# Side-chain swaps in an antibody Fv against a bacterial DUF982 protein

A helical phenylalanine is the most distinctive residue of this site on a bacterial DUF982 domain-containing protein. Around it lie valines, acidic side chains and a short loop. The binder is an antibody Fv.

Target: MDRLQFEVPVRIAPAPGLPVEEIYSVEQALDFLQNWPARRQGKIHEAAFNACFGATVDVVKTEDACRAFMTFCRVSGLLAKDMMVPGKRGGEARGLRI

Starting design: VH: EVQLVESGGGLVQPGGSLRLSCAASGFTFGTRAISWVRQAPGKGLEWVSVINHRDLTAYADSVKGRFTISRHNSKNTLYLQMNSLRAEDTAVYYCARLSGTSAVWGQGTTVTVSS VL: DIVMTQSPSFLSASVGDRVTITCRASQGKYTLLAWYQQKPGKAPKLLIYAADNLQSGVPSRFSGSGSGTEFTLTISSLQPEDFATYYCQQLDLSGQWTFGQGTKLEIK

Backbone model:
Amino acid sequence: MDRLQFEVPVRIAPAPGLPVEEIYSVEQALDFLQNWPARRQGKIHEAAFNACFGATVDVVKTEDACRAFMTFCRVSGLLAKDMMVPGKRGGEARGLRI
Amino acid sequence: EVQLVESGGGLVQPGGSLRLSCAASGFTFGTRAISWVRQAPGKGLEWVSVINHRDLTAYADSVKGRFTISRHNSKNTLYLQMNSLRAEDTAVYYCARLSGTSAVWGQGTTVTVSS
Amino acid sequence: DIVMTQSPSFLSASVGDRVTITCRASQGKYTLLAWYQQKPGKAPKLLIYAADNLQSGVPSRFSGSGSGTEFTLTISSLQPEDFATYYCQQLDLSGQWTFGQGTKLEIK
């Protein structure tokens, strides 16, 4: 496994009705964090960015960077909460709750 | 065989500037973070700066605003631009590829800041 | 900001002795801790990574242990070639590498 690969991807729902996206690595998480609107870059964004940066320089374990990124996604309302299940294609595009 | 070779050290007056280079070979240069670490005469190791594979950087507080780390991937070369040098910057400067499971160090280049 | 403090700063011992060097971190986080050996005029050499993993090519008399804020390097039977300065290193979350101040080991 690549050292920056997440063991379990972080699943996000960027907008209602869009497919769930999966973030598989520290690098993909950094891309997402770097493109986050500057006006919304608060302390939780900074913490996630620093953790992911730390993983790229081997000061933070990849699993801890993943956890920090998940926290950012949760606080930002990005974590996938509902999913479209296979048997409901004709209905609303809602994710499956766990 | 991974190798790092520093150059560009020398004698410089306080307030002066100097640019160090670190030539890398034996690995894909643009895929790993590379650091500068220094050691003053008779003293311990002090981390100076790091640049990761995405050109994001960090600096020790003692050099922030005065030193700039950069790299040129096609030349396999890391740089440290040192400005506003002080006597306490006198040290052997190493470039190093440091990770949680491995370390490769150059042999160092000496910077002396003295009148 | 993590401050790494080594003890002792200076140690004198005989060939065959068991030697222990301690490194204490000011903060107890999940971070990578390494031990380095440096001989005069040479670049540091990695001995132990992630607190207790022996680097390839390092003699088995070297070992590391510890977690949280306190870590140790042990040399089980000191050899003449082990005279050197030893550094612990732990990285902080801002991407900085923090080294201990060093322990100079001399052989009697």

Binder residues carry the prefix H: (heavy chain) or L: (light chain), target residues carry none, and numbering is sequential along each chain. Every structure and statement about binding here comes from computation, not experiment. Each trial modifies the running best, initially the starting design.

Trial 1. H:L56→Y with L:S94→K is predicted to be harmful. In CDR-H2, H:L56 packs against the target's F49 and F53, while L:S94 in CDR-L3 only grazes F53. The variant cannot be placed reliably, so crowding by the larger tyrosine is just one possible cause.

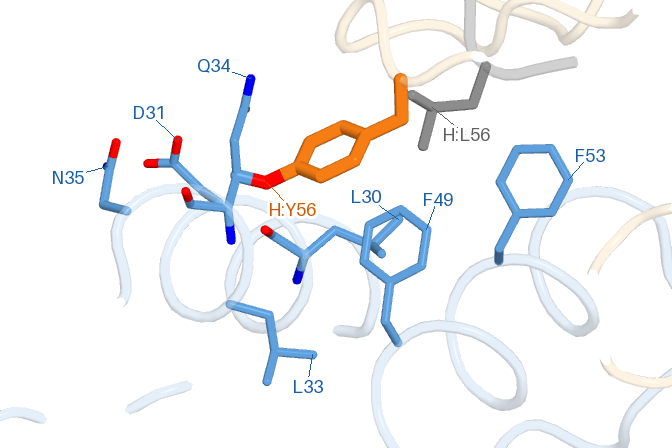
H:L56→Y near F49 and F53, with the old side chain gray, the new one orange and target residues blue. The close-ups each come from a single predicted structure, whose polar contacts are dashed; the text follows the consensus of the predictions, so the two can differ.

Trial 2. H:T57→I with L:L91→T is expected to give a weaker binder. H:T57 in CDR-H2 merely brushes F53, whereas L:L91 in CDR-L3 rests on V59. The shorter threonine may cover that valine poorly, but the modelled arrangement is too uncertain to tell.

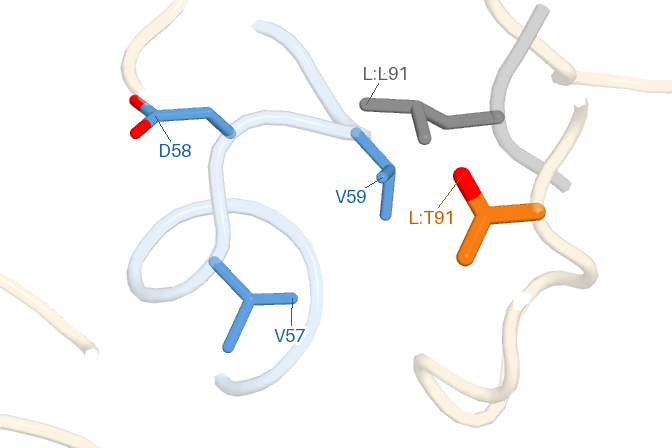
L:L91→T beside V57, D58 and V59.

Trial 3. The pair H:A33→S and H:R54→Y is predicted to destabilize the complex. H:A33 in CDR-H1 lies against V57, and H:R54 in CDR-H2 forms a salt bridge with D31. No dependable model emerges. Tyrosine cannot supply the charge, and serine puts a hydroxyl at a nonpolar contact, so either could be responsible.

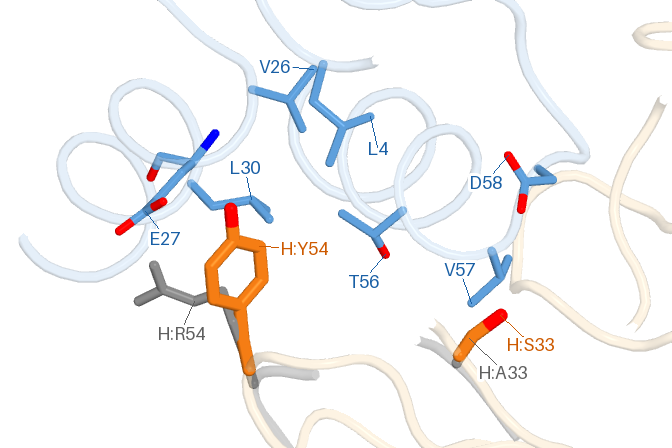
H:R54→Y and H:A33→S, with E27, L30, T56 and V57.

Trial 4. H:R32→L with H:N52→R is predicted to be damaging. The first swap removes a CDR-H1 positive charge near the similarly charged R3. The second replaces a CDR-H2 asparagine that packs against F53 and T56 and hydrogen-bonds to T56. The variant's position is unresolved, but arginine may be too long here.

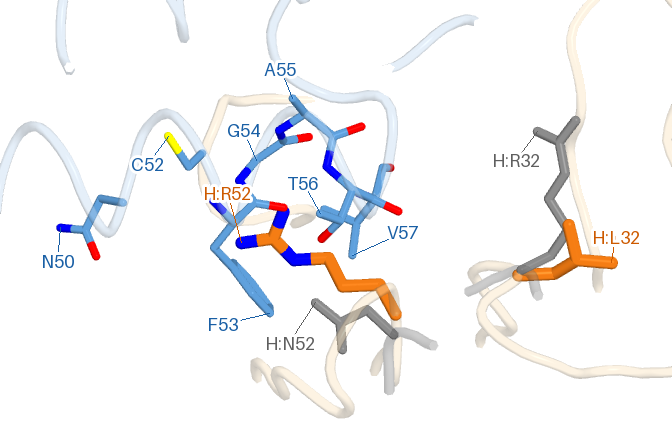
H:N52→R and H:R32→L laid onto the earlier pose, near F53, T56 and V57.

Trial 5. A weaker binder is expected from H:H53→S with H:T57→Y, both in CDR-H2. The histidine hydrogen-bonds to E27 and leans on E27 and T56, a span serine probably cannot cover. Tyrosine also adds bulk at a marginal F53 contact. With no trustworthy placement, the effects cannot be separated.

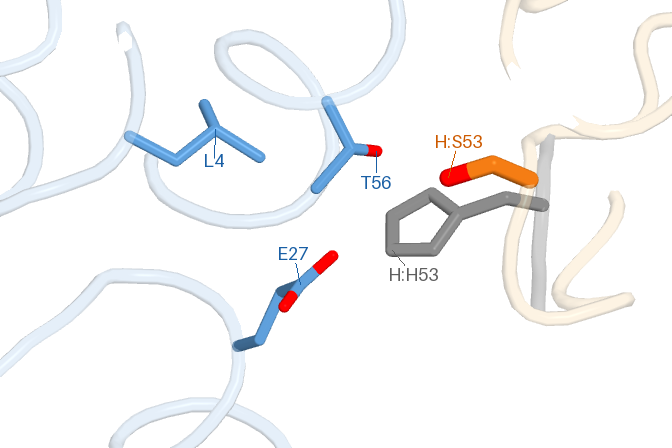
H:H53→S with L4, E27 and T56.

Trial 6. H:N52→D alone is predicted to be harmful. Aspartate keeps the shape that fits against F53 and T56, yet the complex is no longer modelled convincingly. The likely problem is that a neutral hydrogen-bond donor becomes a charged acceptor beside an aromatic ring.

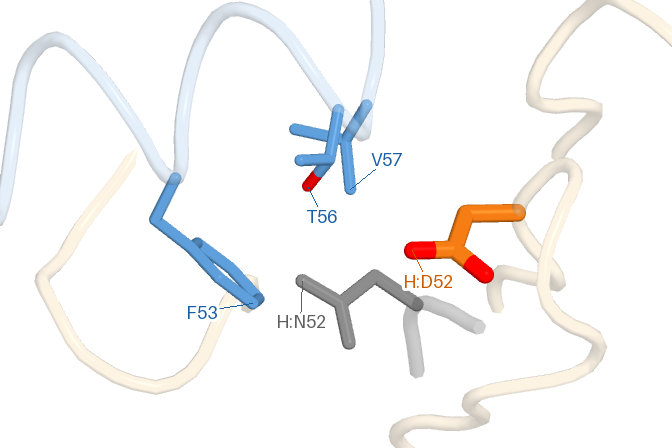
H:N52→D beside F53, T56 and V57.

Trial 7. L:T31→F with L:L91→I is predicted to destabilize the complex. Both original residues meet V59, the CDR-L1 threonine lightly and the leucine more fully. No clear binding mode survives. The new ring or isoleucine's branch near the backbone may fit badly, although both are hydrophobic.

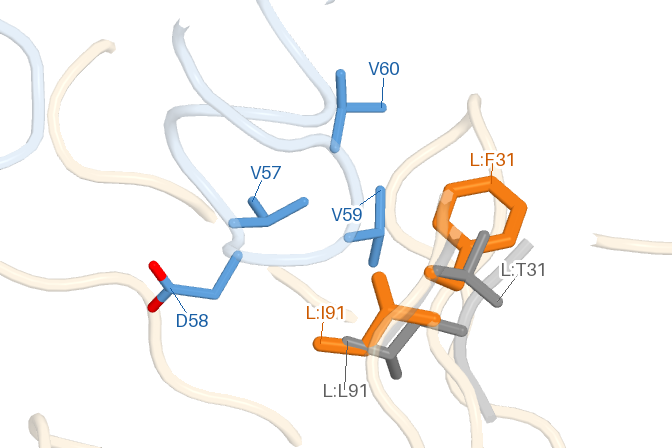
L:L91→I and L:T31→F laid onto the earlier pose, along V57 to V60.

Trial 8. H:R32→V with H:N52→Y is predicted to be damaging. Again the charge near R3 goes, together with the amide that bonds to T56, and the docking becomes uncertain. All the replacements at H:N52 fare poorly, which suggests a need for a compact, neutral polar group.

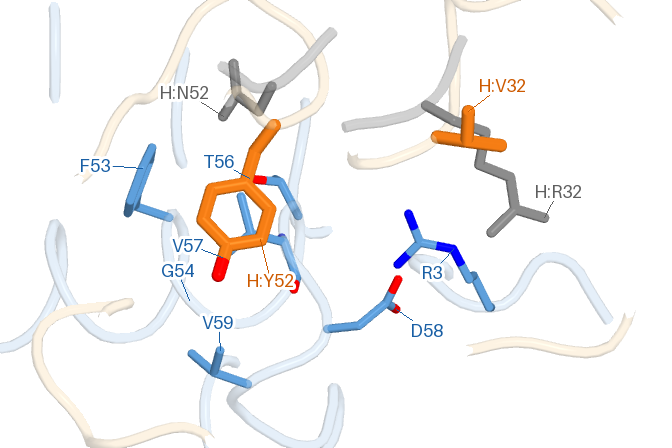
H:N52→Y and H:R32→V laid onto the earlier pose, with R3, F53 and T56.

Trial 9. On its own, H:V50→T is expected to make a weaker binder. This CDR-H2 valine packs against F53 and V57. Threonine trades a methyl for a hydroxyl and leaves no credible placement. Since size hardly changes, polarity in a hydrophobic patch is the probable cause.

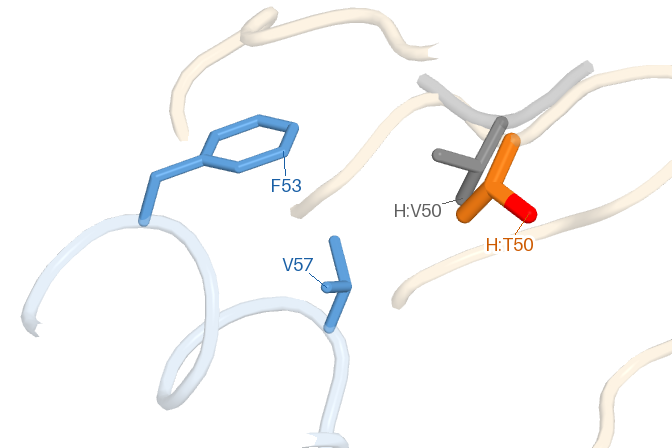
H:V50→T laid onto the earlier pose, beside F53 and V57.

Trial 10. H:R54→H with H:L56→V is predicted to be harmful. Histidine, shorter and mostly neutral, is a poor substitute in the D31 salt bridge, and valine has less reach toward F49 and F53. Both explanations are tentative because the variant has no well-defined position. The starting design remains the running best.

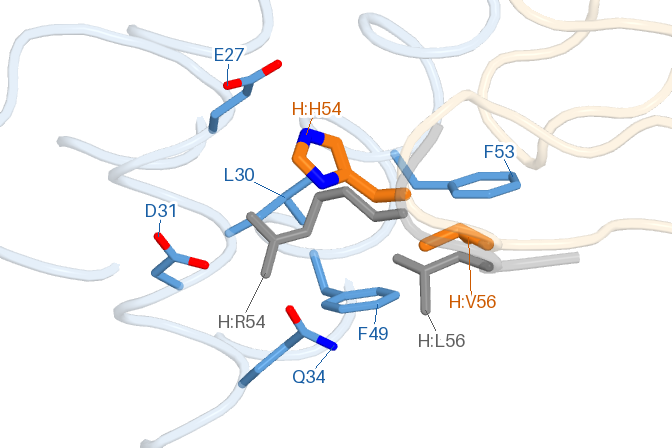
H:R54→H and H:L56→V laid onto the earlier pose, with D31, F49 and F53.

Trial 11. L:Y30→K with L:G95→P is predicted to be helpful, and both are carried forward. Position L:30 in CDR-L1 makes no lasting contact before or after. In CDR-L3, the glycine skims F53, V57 and V59, while the proline has no consistent partner. Elsewhere, H:T31 gains a backbone hydrogen bond to R3. Proline may stiffen its loop, but the local contacts do not explain the gain.

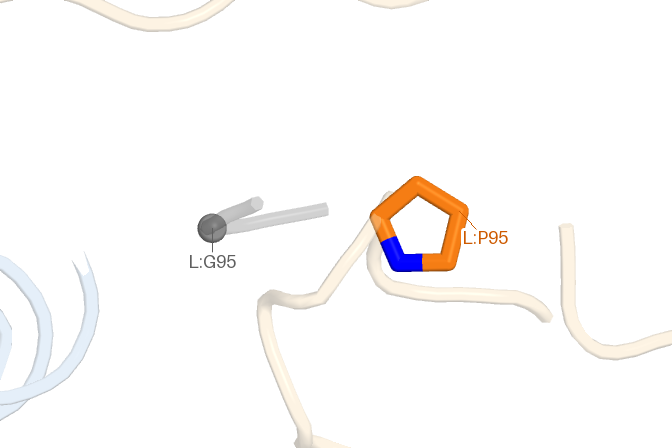
L:G95→P with the old binder laid onto the new pose and no target residue close enough to draw.

Trial 12. H:L98→F with L:L91→N is predicted to be advantageous and becomes the running best. In CDR-H3, a faint V57 contact gives way to phenylalanine packing on D58. L:N91 still lies against V59 and adds a hydrogen bond to its backbone, suggesting that an amide suits the edge of this target loop. L:L32 now meets K61, L:P95 meets N50, and L:L93 bonds backbone to backbone with A51. H:S99 and H:G100 lose interactions with D58, and H:T31 its bond to R3. Neither swap can claim sole credit.

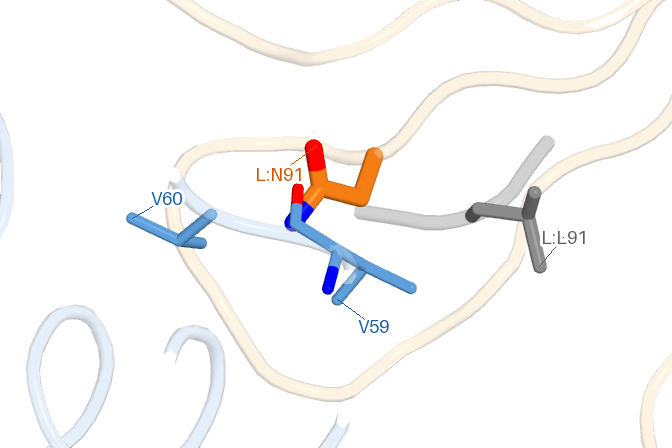
L:L91→N beside V59 and V60.

Trial 13. L:L32→F with L:L93→Y is expected to give a much weaker binder. The CDR-L1 phenylalanine keeps V59 but loses K61, and the CDR-L3 tyrosine packs on A51 without the earlier backbone bond. H:R54 gains packing on E27, but the L:N91 bond to V59 disappears, as does the packing of H:V50 on F53 and L:P95 on G54. The larger rings plausibly shift the binder out of register.

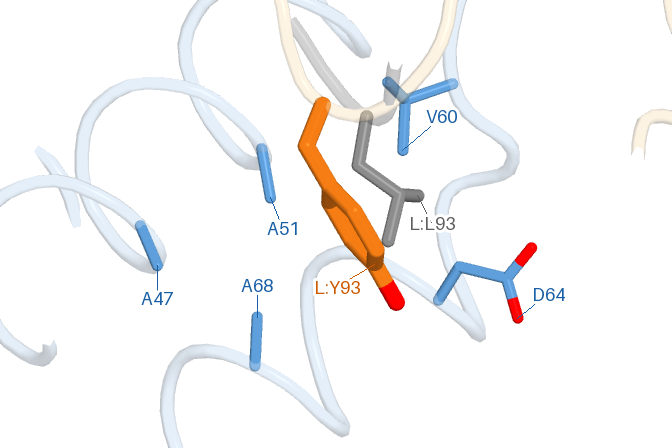
L:L93→Y with A51, V60 and D64.

Trial 14. H:G100→Y with L:P95→L is predicted to destabilize the complex. Where the CDR-H3 glycine only brushes D58, tyrosine reaches K61. Leucine retains proline's contacts with N50 and F53 but not G54. L:W97 gains V57, yet H:R32 comes off R3, H:V50 comes off F53, and L:N91 loses its bond to V59. The new packing apparently fails to repay these losses.

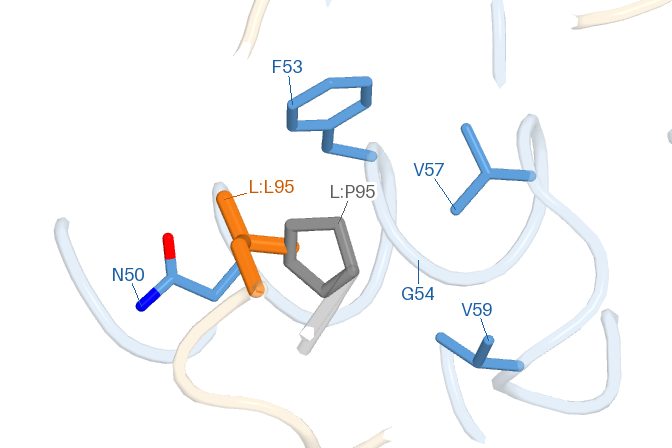
L:P95→L with N50, F53 and G54.

Trial 15. H:A33→G alone is predicted to stabilize the complex and joins the running best. Alanine's packing on V57 dwindles to a light touch on T56 and V57. However, H:T31 now hydrogen-bonds to R3 through both backbone and side chain, and H:R32 packs on D58. Removing the methyl probably lets CDR-H1 settle more favorably.

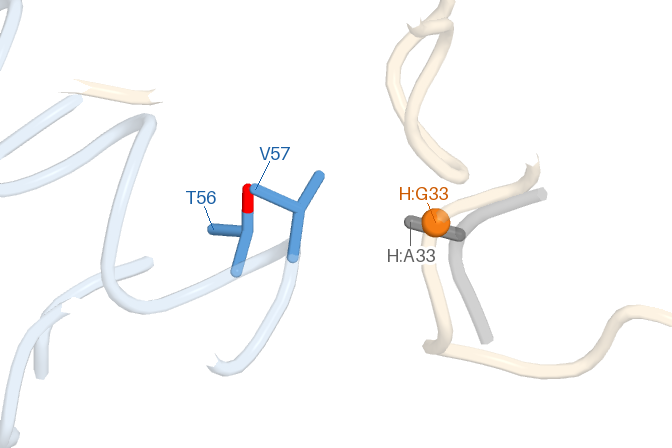
H:A33→G beside T56 and V57.

Trial 16. H:G100→R with L:D52→S is predicted to be damaging. Arginine turns a slight D58 contact into a salt bridge and a backbone hydrogen bond, and packs on V59 and K61. Position L:52 in CDR-L2 has no persistent contact either way. Meanwhile H:T31 loses its bonds to R3 and H:R32 its packing on D58, so the new arginine may be competing with CDR-H1.

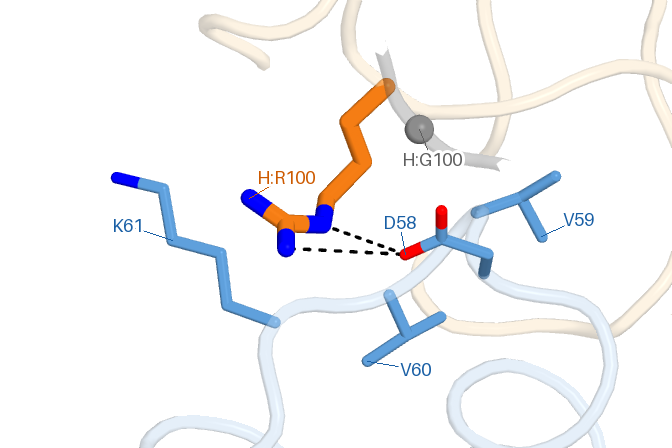
H:G100→R along D58, V59, V60 and K61.

Trial 17. H:G100→R with L:W97→L is predicted to be tolerated, with no real change, and is not carried forward. Arginine bonds to the D58 backbone and packs on K61, without the salt bridge. In CDR-L3, leucine keeps tryptophan's V59 contact. H:R32 again comes off D58, but H:T31 loses only its side-chain bond to R3. That smaller loss may explain the milder outcome, though the accompanying swap also differs.

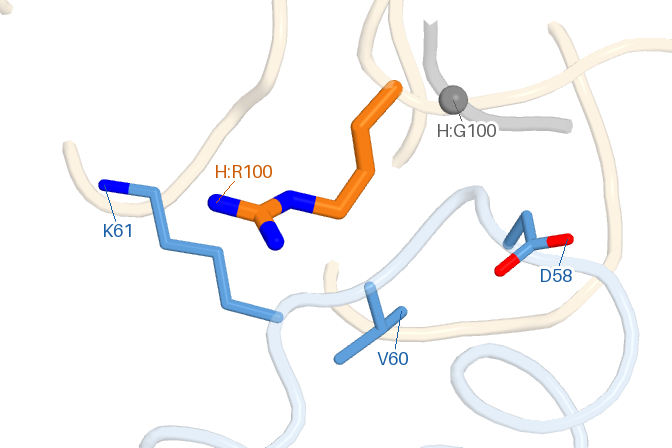
H:G100→R with D58, V60 and K61.

The overall best is the design from trial 15, carrying L:Y30→K, L:G95→P, H:L98→F, L:L91→N and H:A33→G. It is expected to be a far stronger binder than the start, and its interface is modelled with confidence.

Final design: VH: EVQLVESGGGLVQPGGSLRLSCAASGFTFGTRGISWVRQAPGKGLEWVSVINHRDLTAYADSVKGRFTISRHNSKNTLYLQMNSLRAEDTAVYYCARFSGTSAVWGQGTTVTVSS VL: DIVMTQSPSFLSASVGDRVTITCRASQGKKTLLAWYQQKPGKAPKLLIYAADNLQSGVPSRFSGSGSGTEFTLTISSLQPEDFATYYCQQNDLSPQWTFGQGTKLEIK

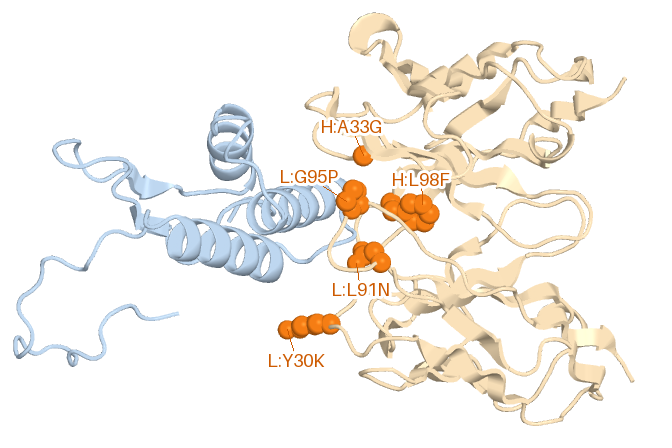
The whole final complex, with the target pale blue, the binder pale orange and side chains that differ from the start as orange spheres.

The predictions favor nonpolar cover around F53, from H:V50, H:L56, H:A58 and L:P95, with a neutral amide at H:52 bonding to T56. The helix bearing E27, D31 and Q34 suits hydrogen-bond donors and positive charge, supplied by H:H53 and H:R54. Glycine at H:33 is favored, apparently letting H:T31 reach R3 and H:R32 pair with D58. Along V59 to K61, the preferred design uses leucines at L:32 and L:93 and an asparagine at L:91 that bonds to the target backbone.

The clearest things to avoid, each tested alone, are a hydroxyl at H:50 and a negative charge at H:52. Aromatic rings at L:32 and L:93 together are strongly disfavored, and large side chains at H:100 bring no predicted net gain in the combinations tried, their new contacts arriving alongside losses elsewhere.